# A minibinder for a Pectinatus VRR-NUC domain

A tryptophan on a β-strand is the landmark of this site on the VRR-NUC domain-containing protein from Pectinatus. Other hydrophobic side chains surround it, with loops and charged helices at the margins. All structures and binding outcomes here are computed predictions, not assay measurements.

Target sequence: MLERDLEHKFKKEVQKRLNAFVWKFVSPGIAGVPDRLVILPNGRCIFAELKKEGETLRPLQLYRRQQLQKMGMAVWVIDSNEKIREFINAYKV

Starting binder, 92 residues: GSSSSAEEAAMARAKKQLIPILKFLADETTDKDDRKFLKKALRILKSYKDAREAIIALFKFAREYQRANGDDDDEEEDEEDEAEALKKKSSS

Co-folded model of the target and the binder:
């Protein structure tokens, strides 16, 4: 599956299945910041980083993820359809 | 509330979470354009008394910003559905 297809699927499935808002949060160049923000119906905000299958977080992305998690934010890495399903299952009511 | 007190609480929760995050990210970024975006986003969230309106305005700003920069395919998607979905959650 192409990376663009994964991005579209994540947005469509999360918006549909979780009644959530998914937006592309920042343009490339913000050091390590996840590029997707999800707002759940209960108001909880969750960051998501889309990656090609087999890619991992770069060191700065990992550092930023840890900082955001310390501030109370969940940060997901979505690199497959299985991860999309896991994300949906984690936040399904 | 008339728009559901549960949803009003949810939108206030989202706004509360985003303000310190946007401030942190704005302080951390060194890129001038990214910092401008984040500072404006923060200002928008803080300028609306109604949290739902603040989030809608933020979402709209982010889309316009990305559209003006010509690098986001989100403008090809159902752009109004995102704003409408937020409004639909407040409908009875």
């Amino acid at each position: 599956m192409l990376e663009r297809d994964l991005e579209h699927k994540f947005k469509k499935e999360v918006q549909k299945r979780l009644n959530a808002f998914v937006w592309k949060f920042v343009s490339p160049g913000i050091a390590g910041v996840p590029d997707r923000l999800v707002i759940l119906p209960n108001g909880r905000c969750i960051f998501a980083e889309l990656k090609k299958e087999g890619e991992t977080l770069r060191p700065l992305q990992l550092y930023r993820r840890q900082q955001l998690q310390k501030m109370g934010m969940a940060v997901w890495v979505i690199d497959s359809n299985e991860k999309i399903r896991e994300f949906i299952n984690a936040y399904k009511v | 509330g008339s728009s559901s007190s549960a949803e009003e609480a949810a939108m206030a929760r989202a706004k509360k979470q985003l303000i310190p995050i946007l401030k942190f990210l704005a302080d951390e970024t060194t890129d001038k354009d990214d910092r401008k975006f984040l500072k404006k986003a923060l200002r928008i969230l803080k300028s609306y008394k109604d949290a739902r309106e603040a989030i809608i305005a933020l979402f709209k700003f982010a889309r316009e910003y990305q559209r003006a920069n010509g690098d986001d395919d989100d403008e090809e998607e159902d752009e109004e559905d995102e704003a409408e979905a937020l409004k639909k959650k407040s409908s009875s």

Initially, the binder's helix 1 runs from target G43 to R64, helix 2 meets target I30, helix 3 covers target W23, and helix 4 offers acids to target K11. Swaps are always in the binder and are made together on the running best, so their individual effects remain uncertain.

## Helix 1 and the patch around target M71

In terms of binding the target, Q17->N, P20->K and F24->W presumably leave the binder on par with the running best, which remains the starting design. The larger W24 ring adds target V33, R64 and L68 to its contacts, and K20 hydrogen-bonds to the target M71 backbone. The shorter N17 keeps a hydrogen bond to the target G43 backbone but loses the one to C45. Gains and losses may cancel.

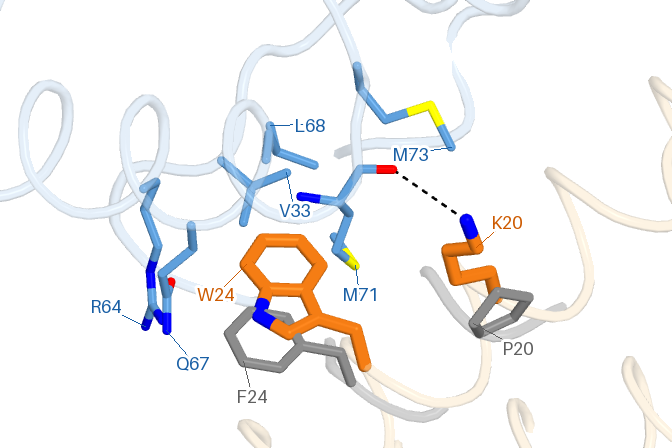
F24->W and P20->K near target R64, Q67, L68 and M71, with old side chains gray, new ones orange and target residues blue. The close-ups each come from a single predicted structure, whose polar contacts are dashed; the discussion ignores those that don't recur across predictions.

Owing to I21->L, D71->T and E77->Y, the complex is predicted to weaken, and the swaps are dropped. Leucine branches farther from the backbone than isoleucine, and L21 keeps target F47 and M73 but loses L68 and M71 as the pose shifts. The other swapped positions hardly engage the target, so this poorer fit is the likeliest cause.

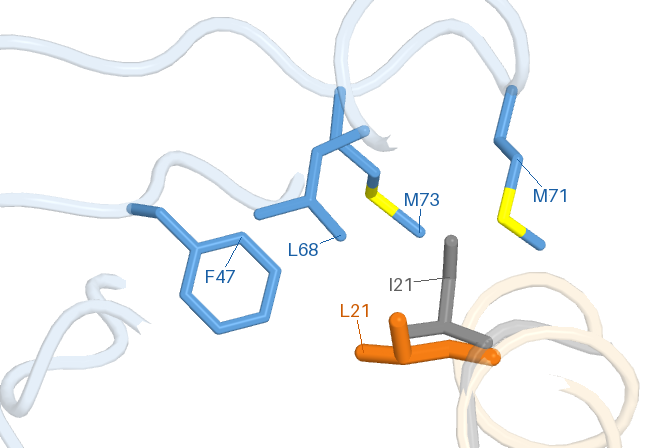
I21->L beside target F47, L68, M71 and M73.

Of the two, the running best and the variant with P20->E, L25->S and F59->Y, neither is predicted to bind better, so the start stays. The binder docks differently: Y59 leaves target W23 for F21 and I39 and hydrogen-bonds to the N19 backbone. The small S25 retains target F25 but loses V33, while E20 has no steady partner.

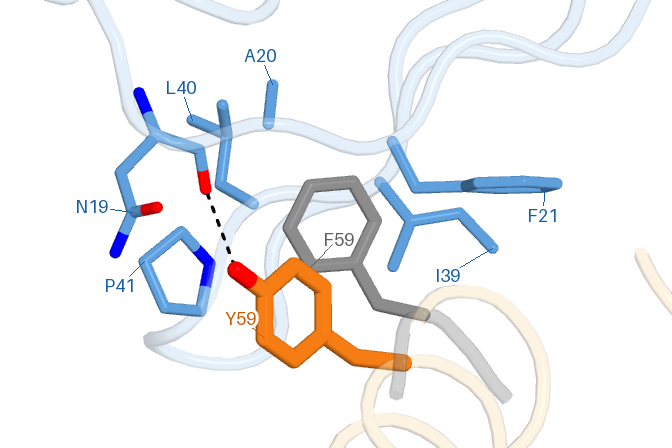
F59->Y near target N19, F21 and I39, with the old binder laid onto the new pose.

## Helix 4 and the target's strands

In silico, the affinity of the variant with F24->W, E82->Q and A85->R improves greatly, and it becomes the running best. Q82 gives up a salt bridge with target K11, but its amide hydrogen-bonds to target Q15 and the V22 backbone while lying against F21 and W23. The long R85 covers target F21 and bonds to the A20 backbone. W24 again adds target R64 and L68. Since its earlier appearance brought no net gain, the helix 4 swaps plausibly contribute.

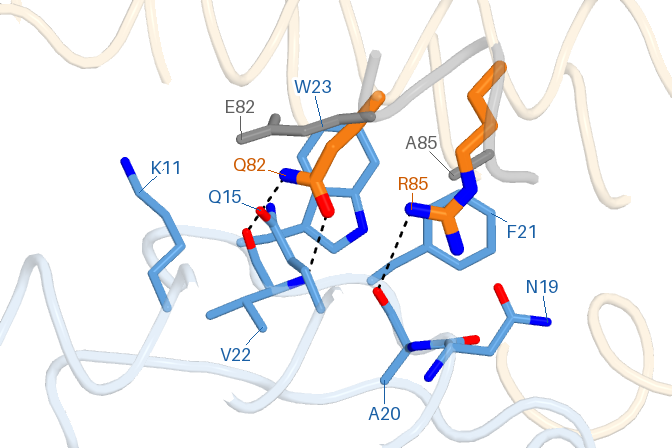
E82->Q and A85->R among target K11, Q15, A20, F21, V22 and W23.

Carrying E7->D, L18->A and L38->M, the binder is expected to attach much less firmly, and the variant is discarded. A18 is too short to keep leucine's contact with target L37, probably leaving a hydrophobic gap. In a different pose, M38 trades target V26 and I30 for F25. Position 7 has no steady contact either way.

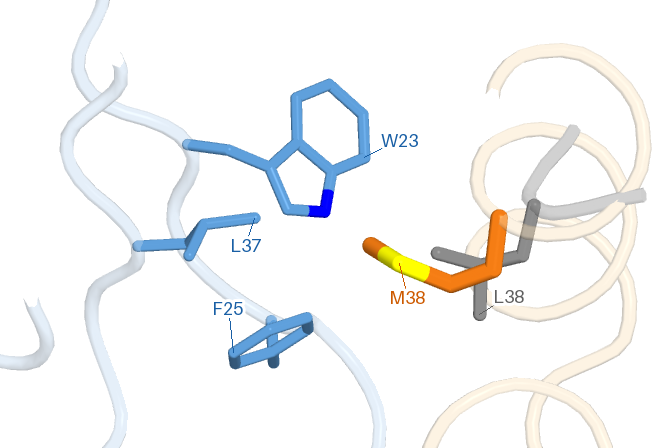
L38->M with target W23, F25 and L37, the old binder laid onto the new pose.

If Q17->N, E75->D and D78->E are made, binding is likely to be far poorer, so none is kept. N17 loses the hydrogen bonds to the target G43 and C45 backbone, and the pose shifts. Both acids keep their charge, yet binder position 75 loses its salt bridge to target R36 and position 78 its bridge to K11. Side-chain length appears to matter as well as charge.

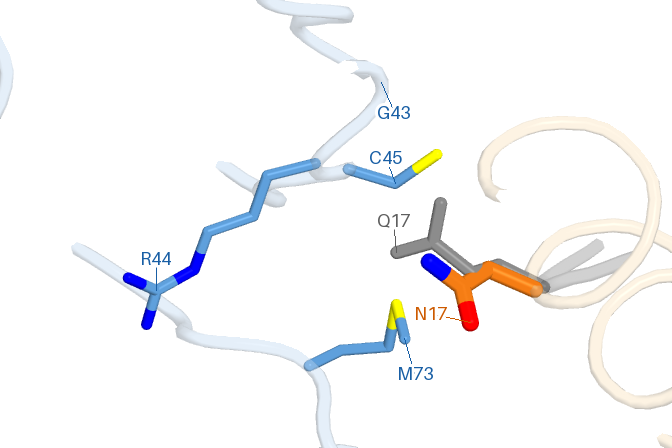
Q17->N beside target G43, R44, C45 and M73.

## Helix 1 along target G43 and C45

In terms of binding the target, R13->G, I19->R and A62->L presumably make the binder superior, and this variant takes over as the running best. L62 reaches target V26, a hydrophobic contact that alanine lacked. G13 gives up a hydrogen bond to the target N42 backbone, but also removes a positive charge beside target R44, which may help. R19 finds no steady partner.

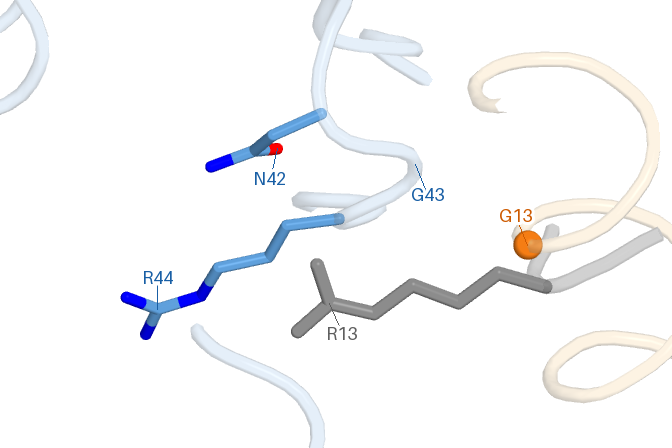
R13->G next to target N42, G43 and R44.

Owing to A10->F, Q17->N and P20->K, the modelled complex weakens sharply, and the running best stands. The binder adopts another pose, with the bulky F10 against target N42 instead of P41, and K20 against M71. N17 touches target M73 but makes neither of glutamine's backbone hydrogen bonds. The same swaps at 17 and 20 were tolerated earlier, so F10 or the changed background may matter.

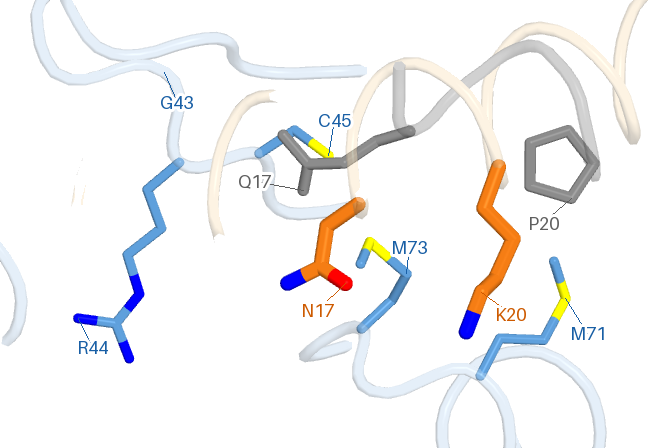
Q17->N and P20->K near target G43, C45, M71 and M73.

Of the two, the running best and the variant with I21->Q, L38->N and F59->Y, the better predicted binder is by far the running best. Q21 brings a polar amide into a hydrophobic patch and loses target F47. Y59 keeps target W23 but loses L37. N38 replaces its nonpolar contact with target P28 by a hydrogen bond to that residue's backbone, apparently too little compensation.

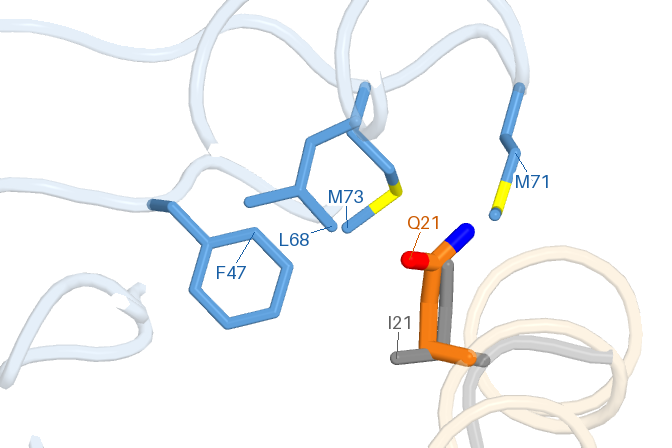
I21->Q with target F47, L68, M71 and M73.

## The charged rim around target K24

In silico, the variant with Q66->M, E75->T and E76->Q improves in affinity and becomes the running best. The flexible, nonpolar M66 adds target F25 to the contacts with K24 and V26. T75 gives up a salt bridge to target R36, but also ends the close approach to the like-charged target E7. Q76 has no steady contact, while binder D74 gains a salt bridge to target K24. Better packing and less repulsion could both contribute.

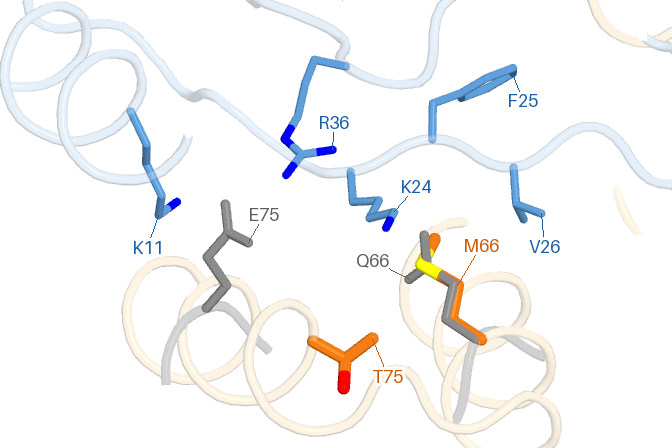
Q66->M and E75->T with target K11, K24, F25, V26 and R36.

## The hydrophobic face and its edges

Carrying A14->L, Q17->N and I55->A, the binder is expected to attach far less firmly, and the swaps are set aside. A55 no longer reaches target W23, and N17 keeps only its bond to the target G43 backbone. L14 still meets target I39, but the pose shifts and binder M11 loses target F21 and I39, suggesting that the extra bulk displaces helix 1.

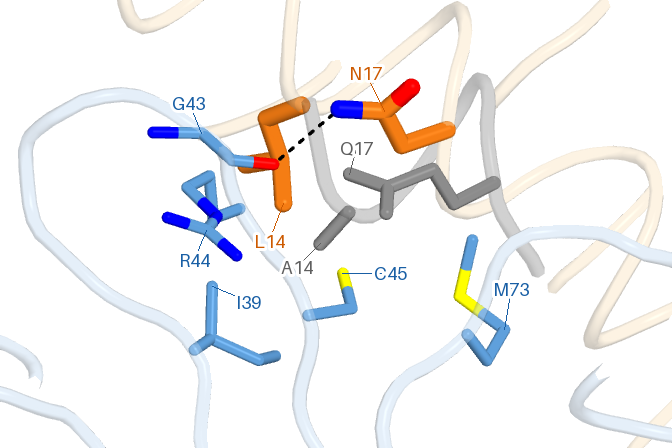
Q17->N and A14->L near target I39, G43, R44 and C45.

If A14->L, F37->V and R85->Q are made, binding is likely to be much poorer, and the running best is unchanged. The variant has no reliable placement, so only the old contacts offer clues. Leucine may crowd target I39, while the shorter valine and glutamine may forfeit the contacts with target P28 and with A20 and F21, respectively.

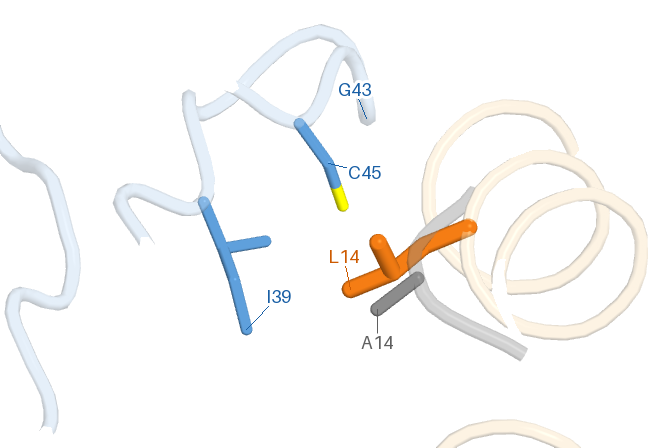
A14->L by target I39, G43 and C45, with the variant laid onto the earlier design's pose.

In terms of binding the target, A9->L, A10->L and L18->F presumably make the binder far inferior, so they are not kept. The docking is too uncertain to read. All three add bulk where helix 1 lay near target P41 and L37, so crowding is plausible.

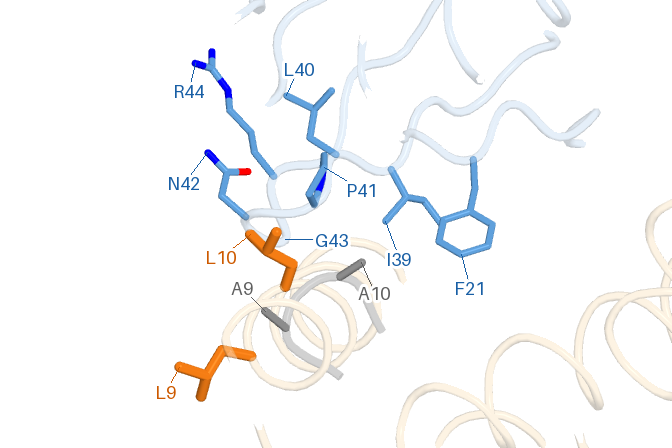
A10->L and A9->L near target F21, P41 and N42, with the variant laid onto the earlier design's pose.

Owing to L25->K, T29->N and R63->F, the complex is predicted to weaken greatly, and this variant is dropped too. No dependable pose emerges. K25 would put a charge where leucine met target F25 and I30, and N29 may disturb threonine's hydrogen bond to the target P28 backbone. R63 only grazed target W23, so the contacts say little about F63.

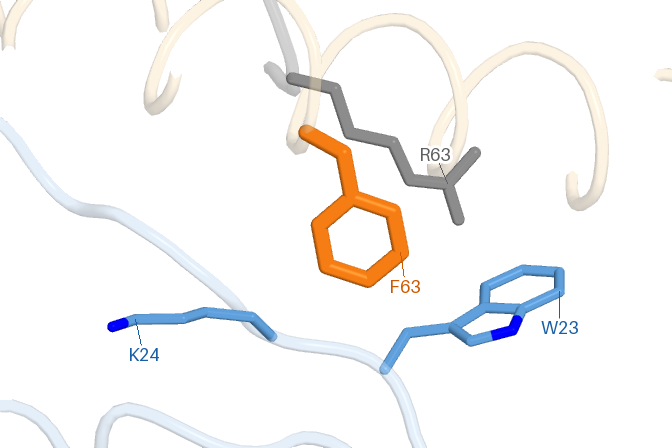
R63->F near target W23 and K24, with the variant laid onto the earlier design's pose.

Of the two, the running best and the variant with A10->L, F59->I and R85->S, the running best is predicted to bind much better and stays. Without the aromatic ring, binder position 59 leaves target W23, F25 and L37 for F21 and I39 in a shifted pose. L10 loses target F21 and P41, and the short S85 makes none of arginine's contacts.

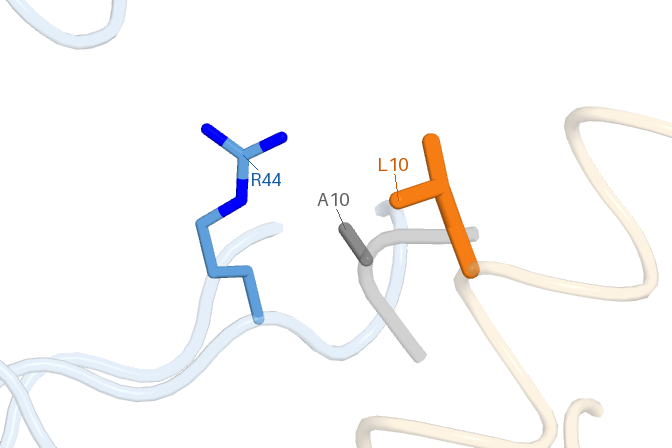
A10->L with target R44, the old binder laid onto the new pose.

In silico, the affinity of the variant with L18->Y, P20->F and F59->I declines steeply, and it is discarded. Its position on the target is unresolved. Tyrosine may be too large beside target L37, and isoleucine may fail to span target W23, F25 and L37. P20 scarcely contacted the target, leaving the role of F20 unclear.

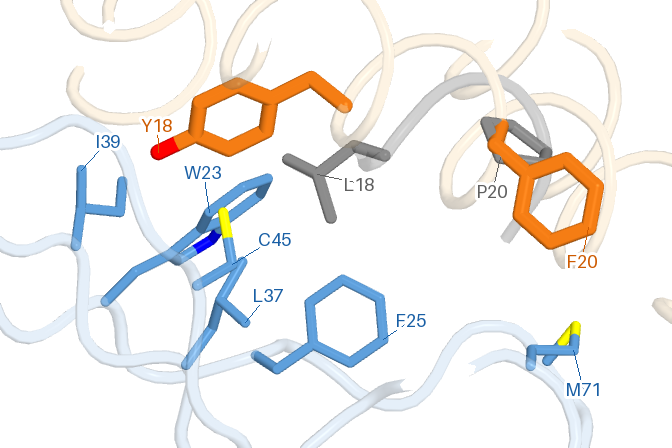
L18->Y and P20->F near target W23, L37, C45 and M71, with the variant laid onto the earlier design's pose.

Carrying A6->M, Q17->R and D78->Q, the binder is expected to attach much less firmly, so the running best holds. R17 bonds to the target G72 backbone instead of G43 and C45. The neutral Q78 keeps its hydrogen bond to the target K24 backbone but loses the salt bridge to K11. These losses seem to outweigh the new contact between M6 and target P41.

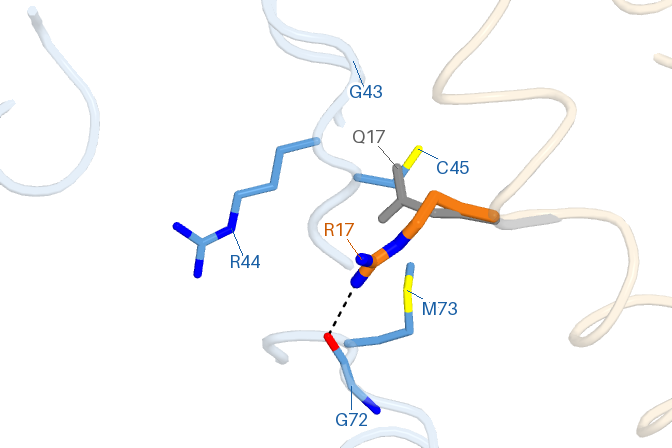
Q17->R among target G43, R44, C45, G72 and M73.

## The whole interface

The overall best design carries R13->G, I19->R, F24->W, A62->L, Q66->M, E75->T, E76->Q, E82->Q and A85->R. It is predicted to bind far better than the start, with a confidently modelled interface.

Final binder: GSSSSAEEAAMAGAKKQLRPILKWLADETTDKDDRKFLKKALRILKSYKDAREAIIALFKFLREYMRANGDDDDTQEDEEDQAERLKKKSSS

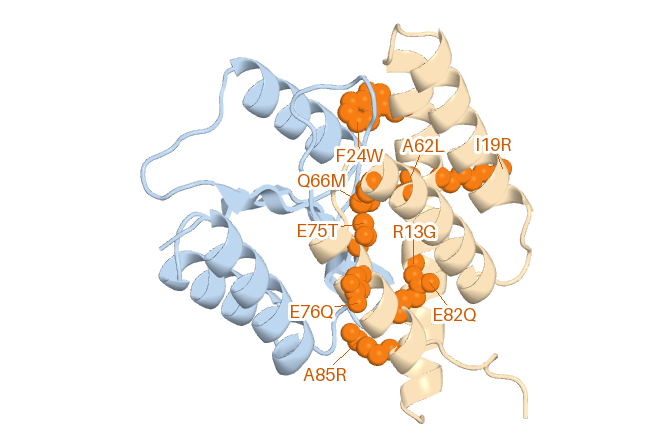
The final complex, with the target pale blue, the binder pale orange and side chains that differ from the start as orange spheres.

The predictions favor broad hydrophobic cover. Binder I55, F59, L62 and M66 span target W23 through V26, L18 meets target L37, and L25 meets target F25 and I30. Binder I21 and W24 cover the patch formed by target F47, L68, M71 and M73. Small residues appear to suit binder positions 10 and 14.

At the edges, the predictions favor polar side chains of the right reach: Q17 for the target G43 and C45 backbone, R85 for the target A20 backbone, and acids such as D74 and D78 for target K24 and K11. The better designs also have neutral residues at binder positions 75 and 82.

Because the swaps came in groups, the cautions are inferences. The predictions argue against extra bulk at binder positions 10 and 14, resizing L18, replacing Q17 or I21, putting a charge at 25, and removing the ring at 59.